# Fitting a minibinder to a thioesterase's beta sheet

An exposed beta sheet poses an awkward chemical problem. On this one, small hydrophobic patches lie among histidines, amides and charged side chains, so a binder has to cover the greasy parts without stranding polar groups away from water.

The target is a PaaI family thioesterase from a Dehalococcoidia bacterium, and the design is an 86-residue minibinder that meets it with strands of its own. All structures and binding effects here are computed, not measured.

Target sequence: MVEIDEMRQRFDTSPCAASMGMKLVELSPGYAKVELELKEEFLNWDNMIHGGVIATLLDQAFGCACNTLEYIHVAVQMNIHFLSAARVGDTIYGESRVLHAGKRAGASEMTVFDANGKTIARATGTTVGMGPRT

Starting binder: SSEEEIERAKEKLKSIIEEIKKEFGGILSVTLLFDDGEVVFVLMLDDFIHVIYVGIDVETLGFEVKVSSEEIKEKVVEITKSVVNQ

Folding the sequences together gives this model.
Amino acid sequence: MVEIDEMRQRFDTSPCAASMGMKLVELSPGYAKVELELKEEFLNWDNMIHGGVIATLLDQAFGCACNTLEYIHVAVQMNIHFLSAARVGDTIYGESRVLHAGKRAGASEMTVFDANGKTIARATGTTVGMGPRT
Amino acid sequence: SSEEEIERAKEKLKSIIEEIKKEFGGILSVTLLFDDGEVVFVLMLDDFIHVIYVGIDVETLGFEVKVSSEEIKEKVVEITKSVVNQ
């Protein structure tokens, strides 16, 4: 069983999230919101925020929300639509909500939005159940 | 659940998807899941915003609807109820 305070501590020491400067802002059963300030290091060779950065934020929120579940769930698919550009210096948020949490399969929806509420990306994801948490 | 019950529930999901398409227009993507006596879809409309979840119990045809926005939830429930009661 994962306590919310324990999850916050694990998040803060997660190598990928920590190296990118992600912060866990909200965590509740089946829900997570993660914050990311966009840095110059996140630009691709066209001076656009790399789609992989957006995807990593989505995945981090997706995983955090799933870690609140009774069953262990591992991500196996994300379907991501990149809808608007985000820019260096923006603060953006990754949000995930579990829609279905079964013994063998799960489904979630995710969004990336900026501080003004503009949708940057919209996604769905699936998980496989790996058994109960002890 | 028998194979027949599972196929019945799958056909109900297909019908619900078709009715959603008629009501709301384009569908961007659909994911189907099968999990311990339930059949489920997660569907994104081509507005890139609305996500629709429908889950159906294979034996009873009891159902659950979750939508990212309340503005369309009542219509999706109406569609789902109509299809499962056929």

Each variant is made from the running best, initially the starting binder, and compared with it. Substitutions are always in the binder, and every residue mentioned from Gln77 upward belongs to the target.

## 1. V42T and Y53L

Val42, on the binder's second strand, rests against target Leu99, while Tyr53, on the third, covers Leu99 and His100. Does the V42T/Y53L variant lose affinity?

Prediction: Yes, affinity is lost.

No reliable binding arrangement emerges. A more polar residue at 42 and a missing ring at 53 may both weaken the cover over Leu99, but their effects can't be separated.

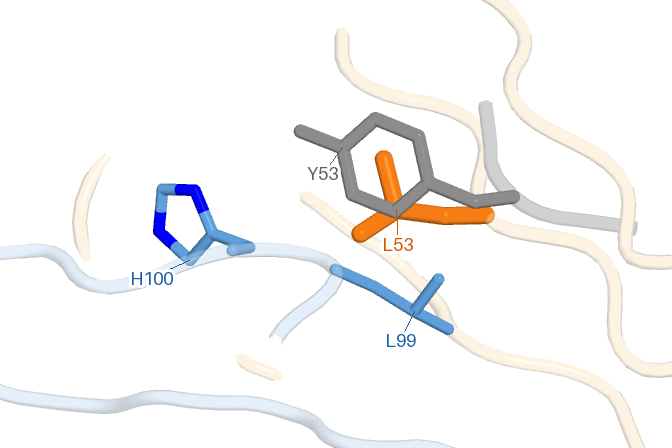
Y53L, with the old side chain in gray, the new one in orange, and target Leu99 and His100 in blue. These views use one predicted model apiece and draw its polar contacts as dashes; the text follows the consensus of the predictions, so the two can differ.

## 2. S29T and V51K

Ser29, on the binder's first strand, grazes target Asn79. Val51, on the third, lies against Glu109 and Thr124. Would S29T with V51K help or hurt the interaction?

Prediction: Hurt.

The binder's placement becomes uncertain. Lysine looks like a partner for Glu109, but target Arg122 is nearby and might repel it. S29T could also contribute.

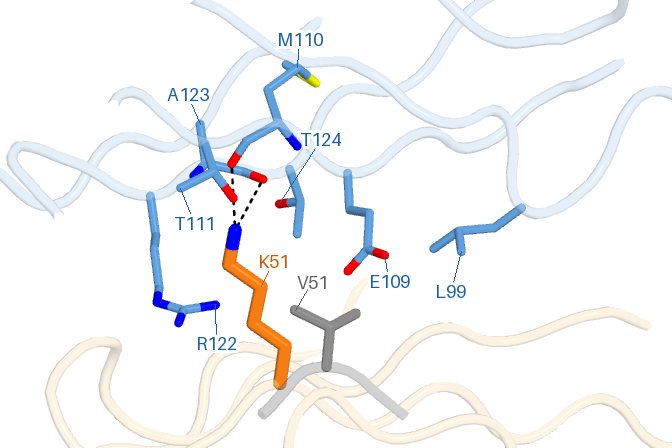
V51K among target residues including Glu109, Arg122 and Thr124.

## 3. V42L and V51D

Binder Val42 touches target Leu99, and Val51 touches Glu109 and Thr124. Is the effect of V42L with V51D on affinity positive, negative, or null?

Prediction: Negative.

The complex is poorly defined. Aspartate beside Glu109 would bring like charges together, a plausible cost, though the larger leucine may also fit badly.

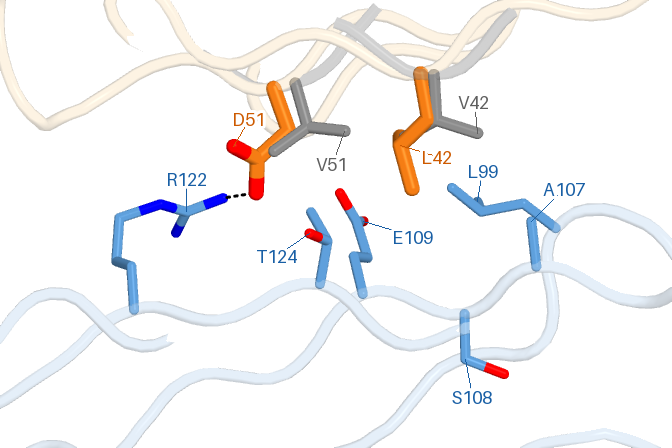
V42L and V51D near target Leu99, Ala107, Glu109 and Thr124.

## 4. D35Y and V51Y

Asp35, on the binder's first strand, hydrogen-bonds to target His100 and the Arg104 backbone, and touches Gly102 and Ala105. Val51 meets Glu109 and Thr124. If we swap in D35Y and V51Y, does the binder hold on any differently?

Prediction: Yes, its hold weakens.

No dependable contacts can be assigned. Tyrosine probably can't reproduce aspartate's compact hydrogen bonding, and either ring could crowd the interface.

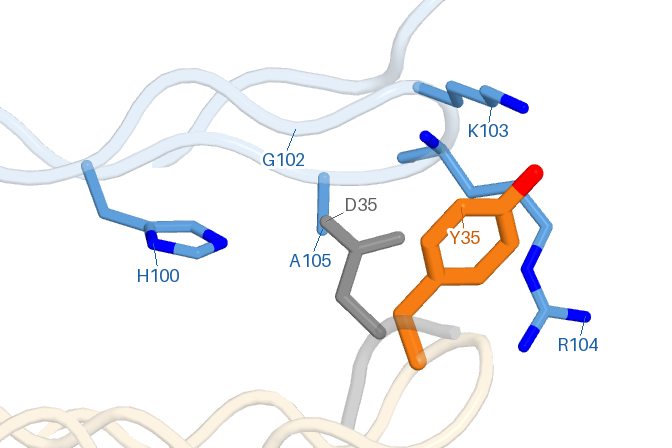
D35Y laid onto the earlier design's pose, beside target His100 and Gly102 through Ala105.

## 5. D36Y

Asp36, in a binder loop, forms a salt bridge with target Arg104. Compared with the running best, does D36Y improve binding?

Prediction: No, binding declines.

The variant has no clear docking position. Tyrosine gives up the negative charge facing target Lys103 and Arg104, and its bulk may also suit the binder's loop poorly.

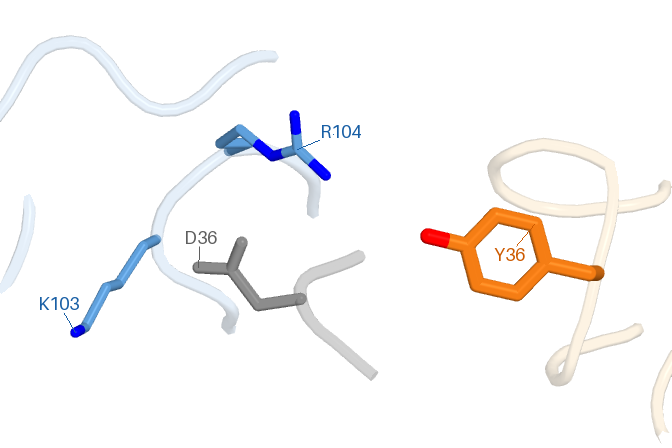
D36Y laid onto the earlier design's pose, near target Lys103 and Arg104.

## 6. S29N

Binder Ser29 only just reaches target Asn79. Does the S29N variant lose affinity?

Prediction: No, it gains affinity.

Asn29 lightly touches Asn79, His81 and Thr124, so its longer amide may better suit this polar patch. Binder Leu33 shifts from Ala107 to Ala105, and the Asp36 salt bridge disappears, suggesting that the bridge itself is dispensable. S29N is carried forward.

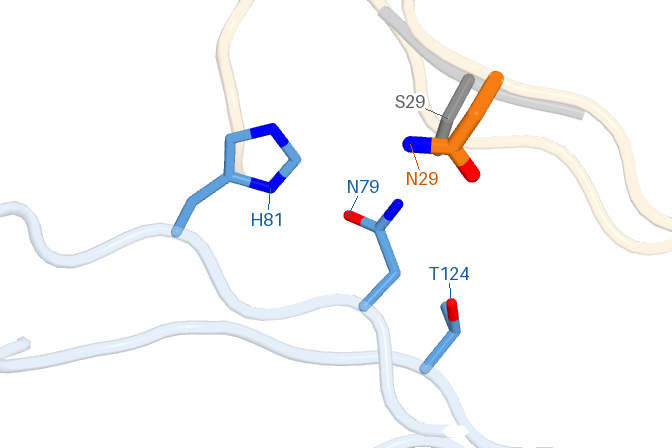
S29N beside target Asn79, His81 and Thr124.

## 7. V40F

Val40, on the binder's second strand, sits against target His100. Would V40F help or hurt?

Prediction: Neither, really.

Phe40 keeps His100 and adds Ala105 and Gly106. Binder Leu33 trades Ala105 for Thr126, while Asp35 picks up Ala105. The extra contacts bring no clear computed benefit, so the running best keeps valine.

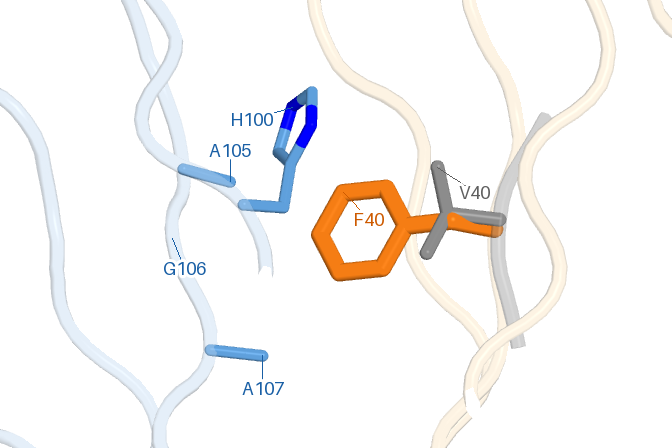
V40F with target His100, Ala105, Gly106 and Ala107.

## 8. Y53W

Binder Tyr53 lies across target Leu99 and His100. Is the effect of Y53W on affinity positive, negative, or null?

Prediction: Strongly negative.

No convincing complex forms in the model. Being aromatic is apparently not enough here: tryptophan's double ring may be too broad for the space tyrosine fills.

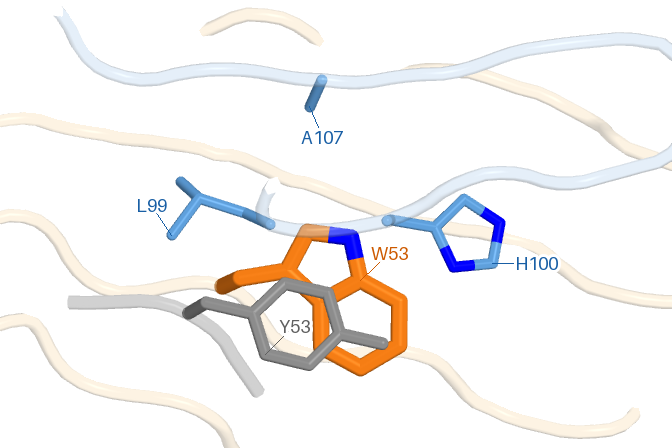
Y53W beside target Leu99, His100 and Ala107.

## 9. T31D

Thr31, on the binder's first strand, brushes target Thr126. If we swap in T31D, does the binder hold on any differently?

Prediction: Yes, it holds on better.

Asp31 settles against Thr126 and hydrogen-bonds to Gln77. A carboxylate is a good acceptor for glutamine's amide hydrogens, which likely explains the gain. T31D joins the running best.

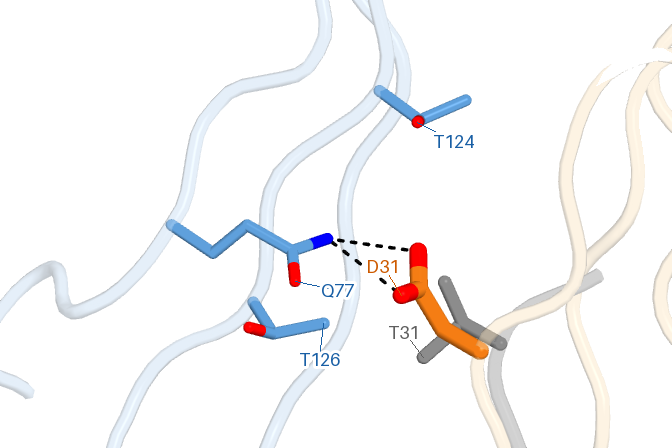
T31D with target Gln77, Thr124 and Thr126.

## 10. F34A

Phe34, on the binder's first strand, makes only glancing contact with target Arg104. Does F34A improve binding over the running best?

Prediction: No, binding declines sharply.

The binder no longer docks reliably, which so faint a contact doesn't explain. Side chains alternate faces along a strand, so Phe34 may support the binder's own core while Leu33 and Asp35 face the target.

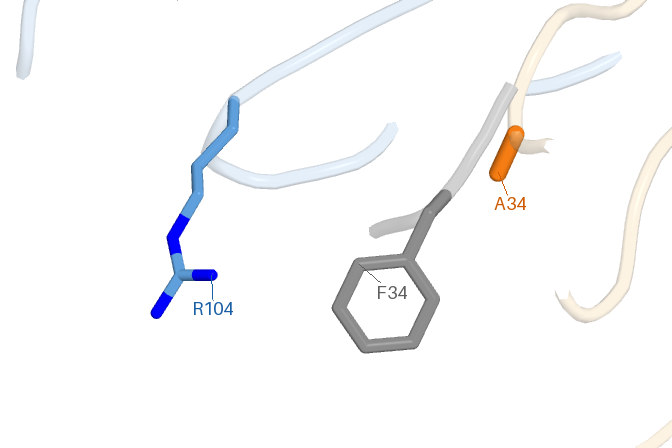
F34A laid onto the earlier design's pose, near target Arg104.

## 11. D31T and L33G

Binder Asp31 engages target Gln77 and Thr126, while Leu33, on the same strand, skims His100, Gly106, Ala107 and Thr126. Does the D31T/L33G variant lose affinity?

Prediction: Yes, a great deal.

The interface becomes uncertain. Reverting to threonine presumably costs the Gln77 bond, but earlier designs docked with Thr31. That points to glycine, which can leave a gap and destabilize a strand.

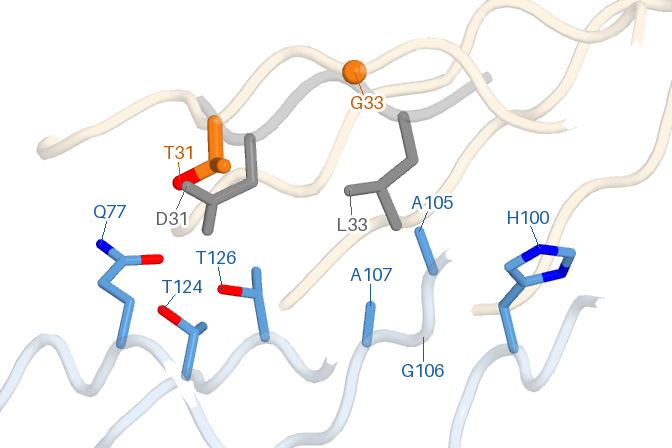
D31T and L33G near target Gln77, His100, Gly106, Ala107 and Thr126.

## 12. V51K

Binder Val51 still rests on target Glu109 and Thr124. Would V51K on its own help or hurt?

Prediction: Hurt, badly.

There is no trustworthy bound structure, and this time lysine is the only change. The cost of burying a long, charged side chain probably outweighs any attraction to Glu109.

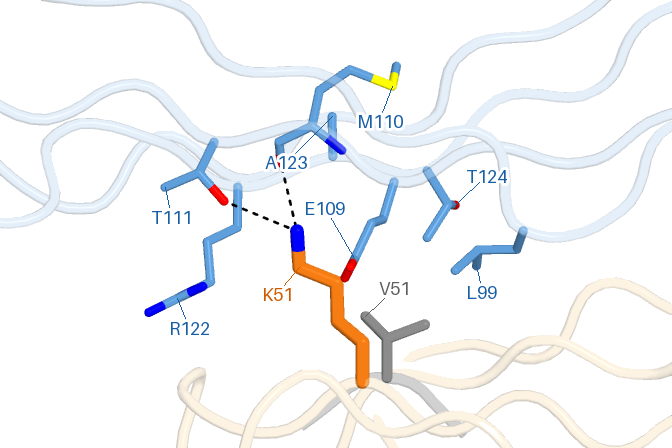
V51K with nearby target residues including Glu109, Arg122 and Thr124.

## 13. F48H and I49K

In a binder loop, Phe48 contacts target His81 and Leu83, and the Ile49 backbone hydrogen-bonds to Arg122. Is the effect of F48H with I49K positive, negative, or null?

Prediction: Positive.

His48 and Lys49 preserve those contacts. Elsewhere, binder Asn29 gains a hydrogen bond to His81, and Asp35 loses its packing against Arg104. Polar residues may suit this loop better, but neither substitution can be credited alone. Both are kept.

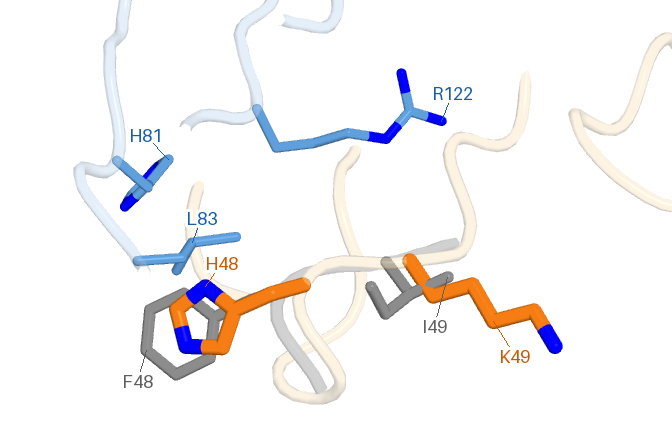
F48H and I49K beside target His81, Leu83 and Arg122.

## 14. V40F

Binder Val40 still touches target His100, in a design that now includes Asp31, His48 and Lys49. If we swap in V40F here, does the binder hold on any differently?

Prediction: Yes, it holds on better.

Phe40 covers His100, Ala105, Gly106 and now Ala107, where small side chains plausibly leave room for a ring. Binder Asp31 adds a hydrogen bond to Asn79, Leu33 meets Thr126 and Asp35 regains Arg104, while Val42 loses Leu99. The earlier neutral result suggests that the benefit depends on the surrounding sequence. V40F is carried forward.

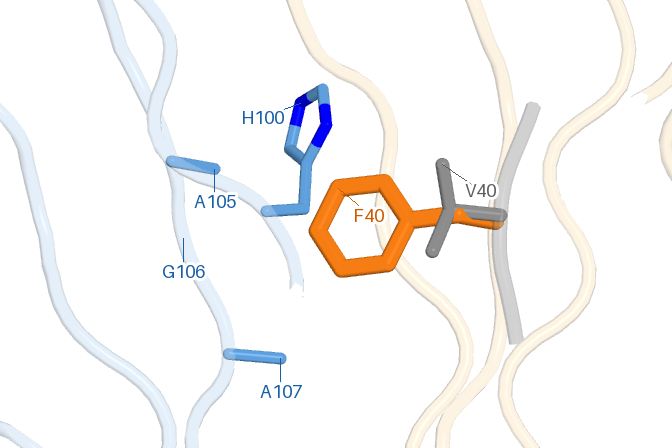
V40F against target His100 and Ala105 through Ala107.

## 15. L28V

Leu28, on the binder's first strand, leans on target His81. Compared with the running best, does L28V improve binding?

Prediction: No, binding is on a par.

Val28 also reaches His81, so either aliphatic side chain seems adequate. Leucine stays.

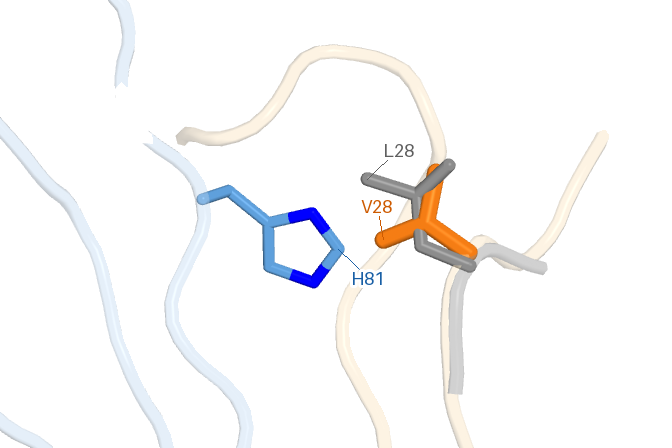
L28V beside target His81.

## 16. L33F

Binder Leu33 now sits against target Thr126. Does the L33F variant lose affinity?

Prediction: Yes, the loss is large.

Phe33 still touches Thr126, but binder Phe40 loses Ala107. That small change hardly explains the drop, though two rings on neighboring strands may be competing for space.

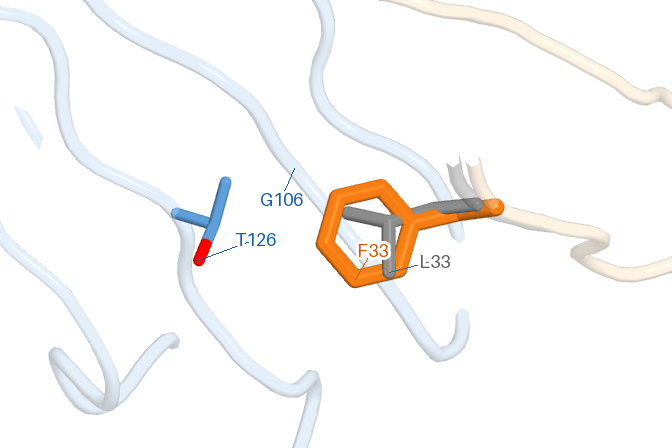
L33F near target Gly106 and Thr126.

## 17. V51I and Y53L

Binder Val51 contacts target Glu109 and Thr124. Tyr53 covers Leu99 and His100 and now also hydrogen-bonds to that histidine. Would V51I with Y53L help or hurt?

Prediction: Hurt.

Ile51 adds Arg122, but Leu53 retains only Leu99. Binder Glu64 gains a hydrogen bond to His100, while Asp35, Phe40 and Val42 lose packing against Arg104, Ala107 and Thr124, respectively. Both variants containing Y53L fare worse, hinting that the ring matters, but neither isolates it.

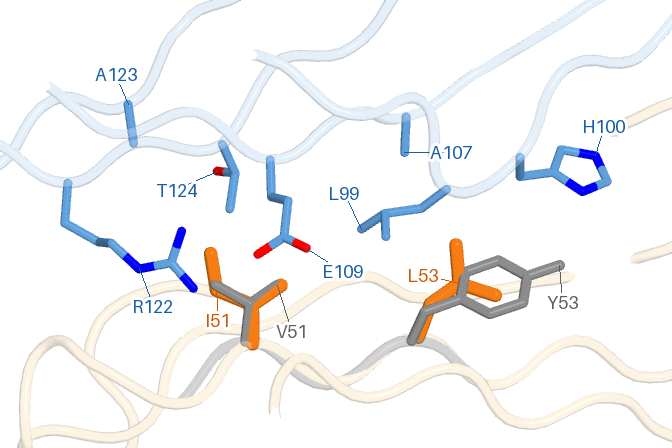
V51I and Y53L near target Leu99, His100, Glu109, Arg122 and Thr124.

## 18. F40Y and M44E

On the binder's second strand, Phe40 covers target His100 and Ala105 through Ala107, while Met44 touches His81, Arg122 and Ala123. Is the effect of F40Y with M44E positive, negative, or null?

Prediction: Strongly negative.

Tyr40 keeps only His100, and Glu44 exchanges methionine's packing for a hydrogen bond to His81. Binder Leu28 and Asn29 lose their His81 interactions, and Asn29 slips off Asn79, although Val42 regains Leu99. Both substitutions put polar groups where nonpolar ones fitted, so either could be responsible.

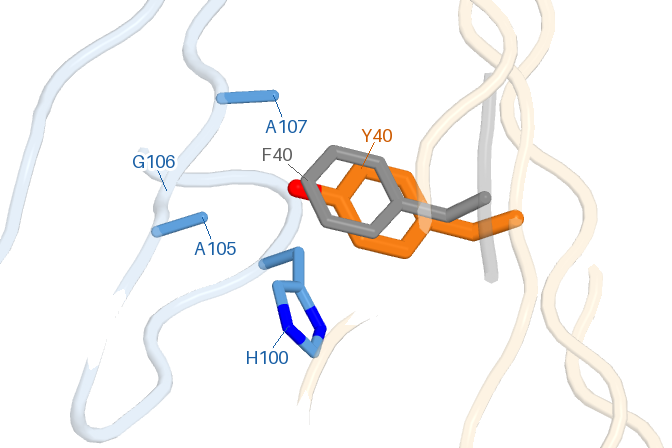
F40Y with target His100, Ala105, Gly106 and Ala107.

## 19. E3P and E38L

Glu3, in the binder's first helix, has no lasting contact with the target. Glu38, on the second strand, grazes target His100. If we swap in E3P and E38L, does the binder hold on any differently?

Prediction: Yes, it holds on better.

Leu38 nestles against His100, while binder Tyr53 loses its hydrogen bond there. Pro3 makes no steady contact either, so leucine's nonpolar cover is the likelier cause, though it is not tested alone. Both substitutions are kept.

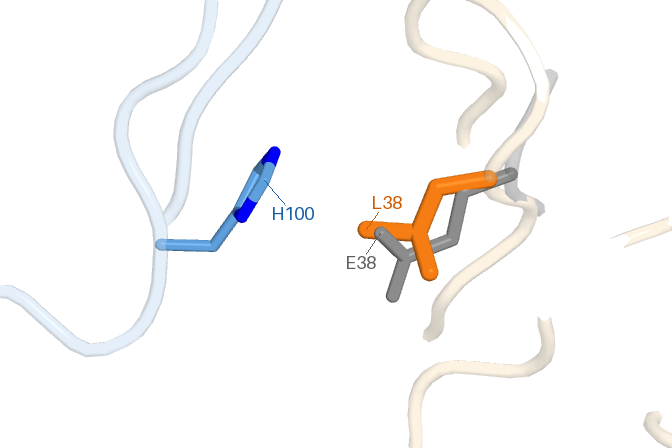
E38L beside target His100.

## What this target wants from a binder

The best design overall carries E3P, S29N, T31D, E38L, V40F, F48H and I49K. It is predicted to bind far better than the starting binder, through a confidently modelled interface.

Final binder: SSPEEIERAKEKLKSIIEEIKKEFGGILNVDLLFDDGLVFFVLMLDDHKHVIYVGIDVETLGFEVKVSSEEIKEKVVEITKSVVNQ

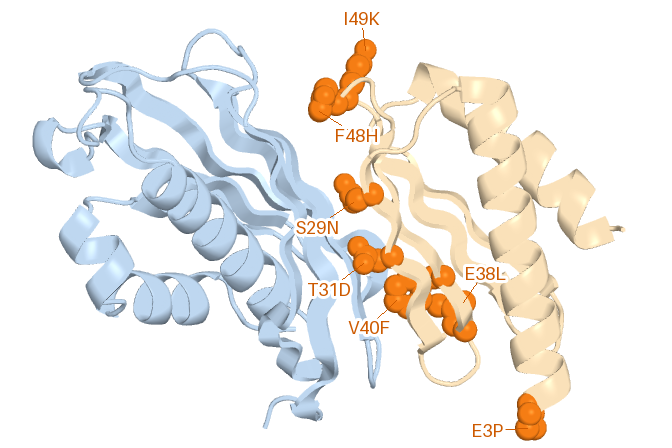
The whole final complex, with the target in pale blue, the binder in pale orange and side chains that differ from the start as orange spheres.

The predictions favor short hydrogen-bonding side chains opposite the target's polar groups. Binder Asn29 pairs with His81 and Thr124, Asp31 with Gln77 and Asn79, and Asp35 with His100 and the backbone from Lys103 to Ala105.

Around target Leu99, His100 and Ala105 through Ala107, they favor closely fitted aliphatic and aromatic cover, supplied by binder Leu38, Phe40, Val42 and Tyr53, with Lys66 bonding to the Leu99 backbone. Nonpolar side chains continue across the sheet: Leu33 on Thr126, a compact Val51 on Glu109 and Thr124, and Met44 and either leucine or valine at 28 on His81. The binder loop accepts polar residues at 48 and 49 while keeping its contacts.

The predictions argue against lysine at 51, larger rings at 33 or 53, tyrosine at 36, and stripping the side chain from 34 or, probably, 33. With less certainty, because the substitutions came in pairs, they also disfavor added polarity at 40, 42 and 44, aspartate at 51, tyrosine at 35 or 51, and leucine at 53.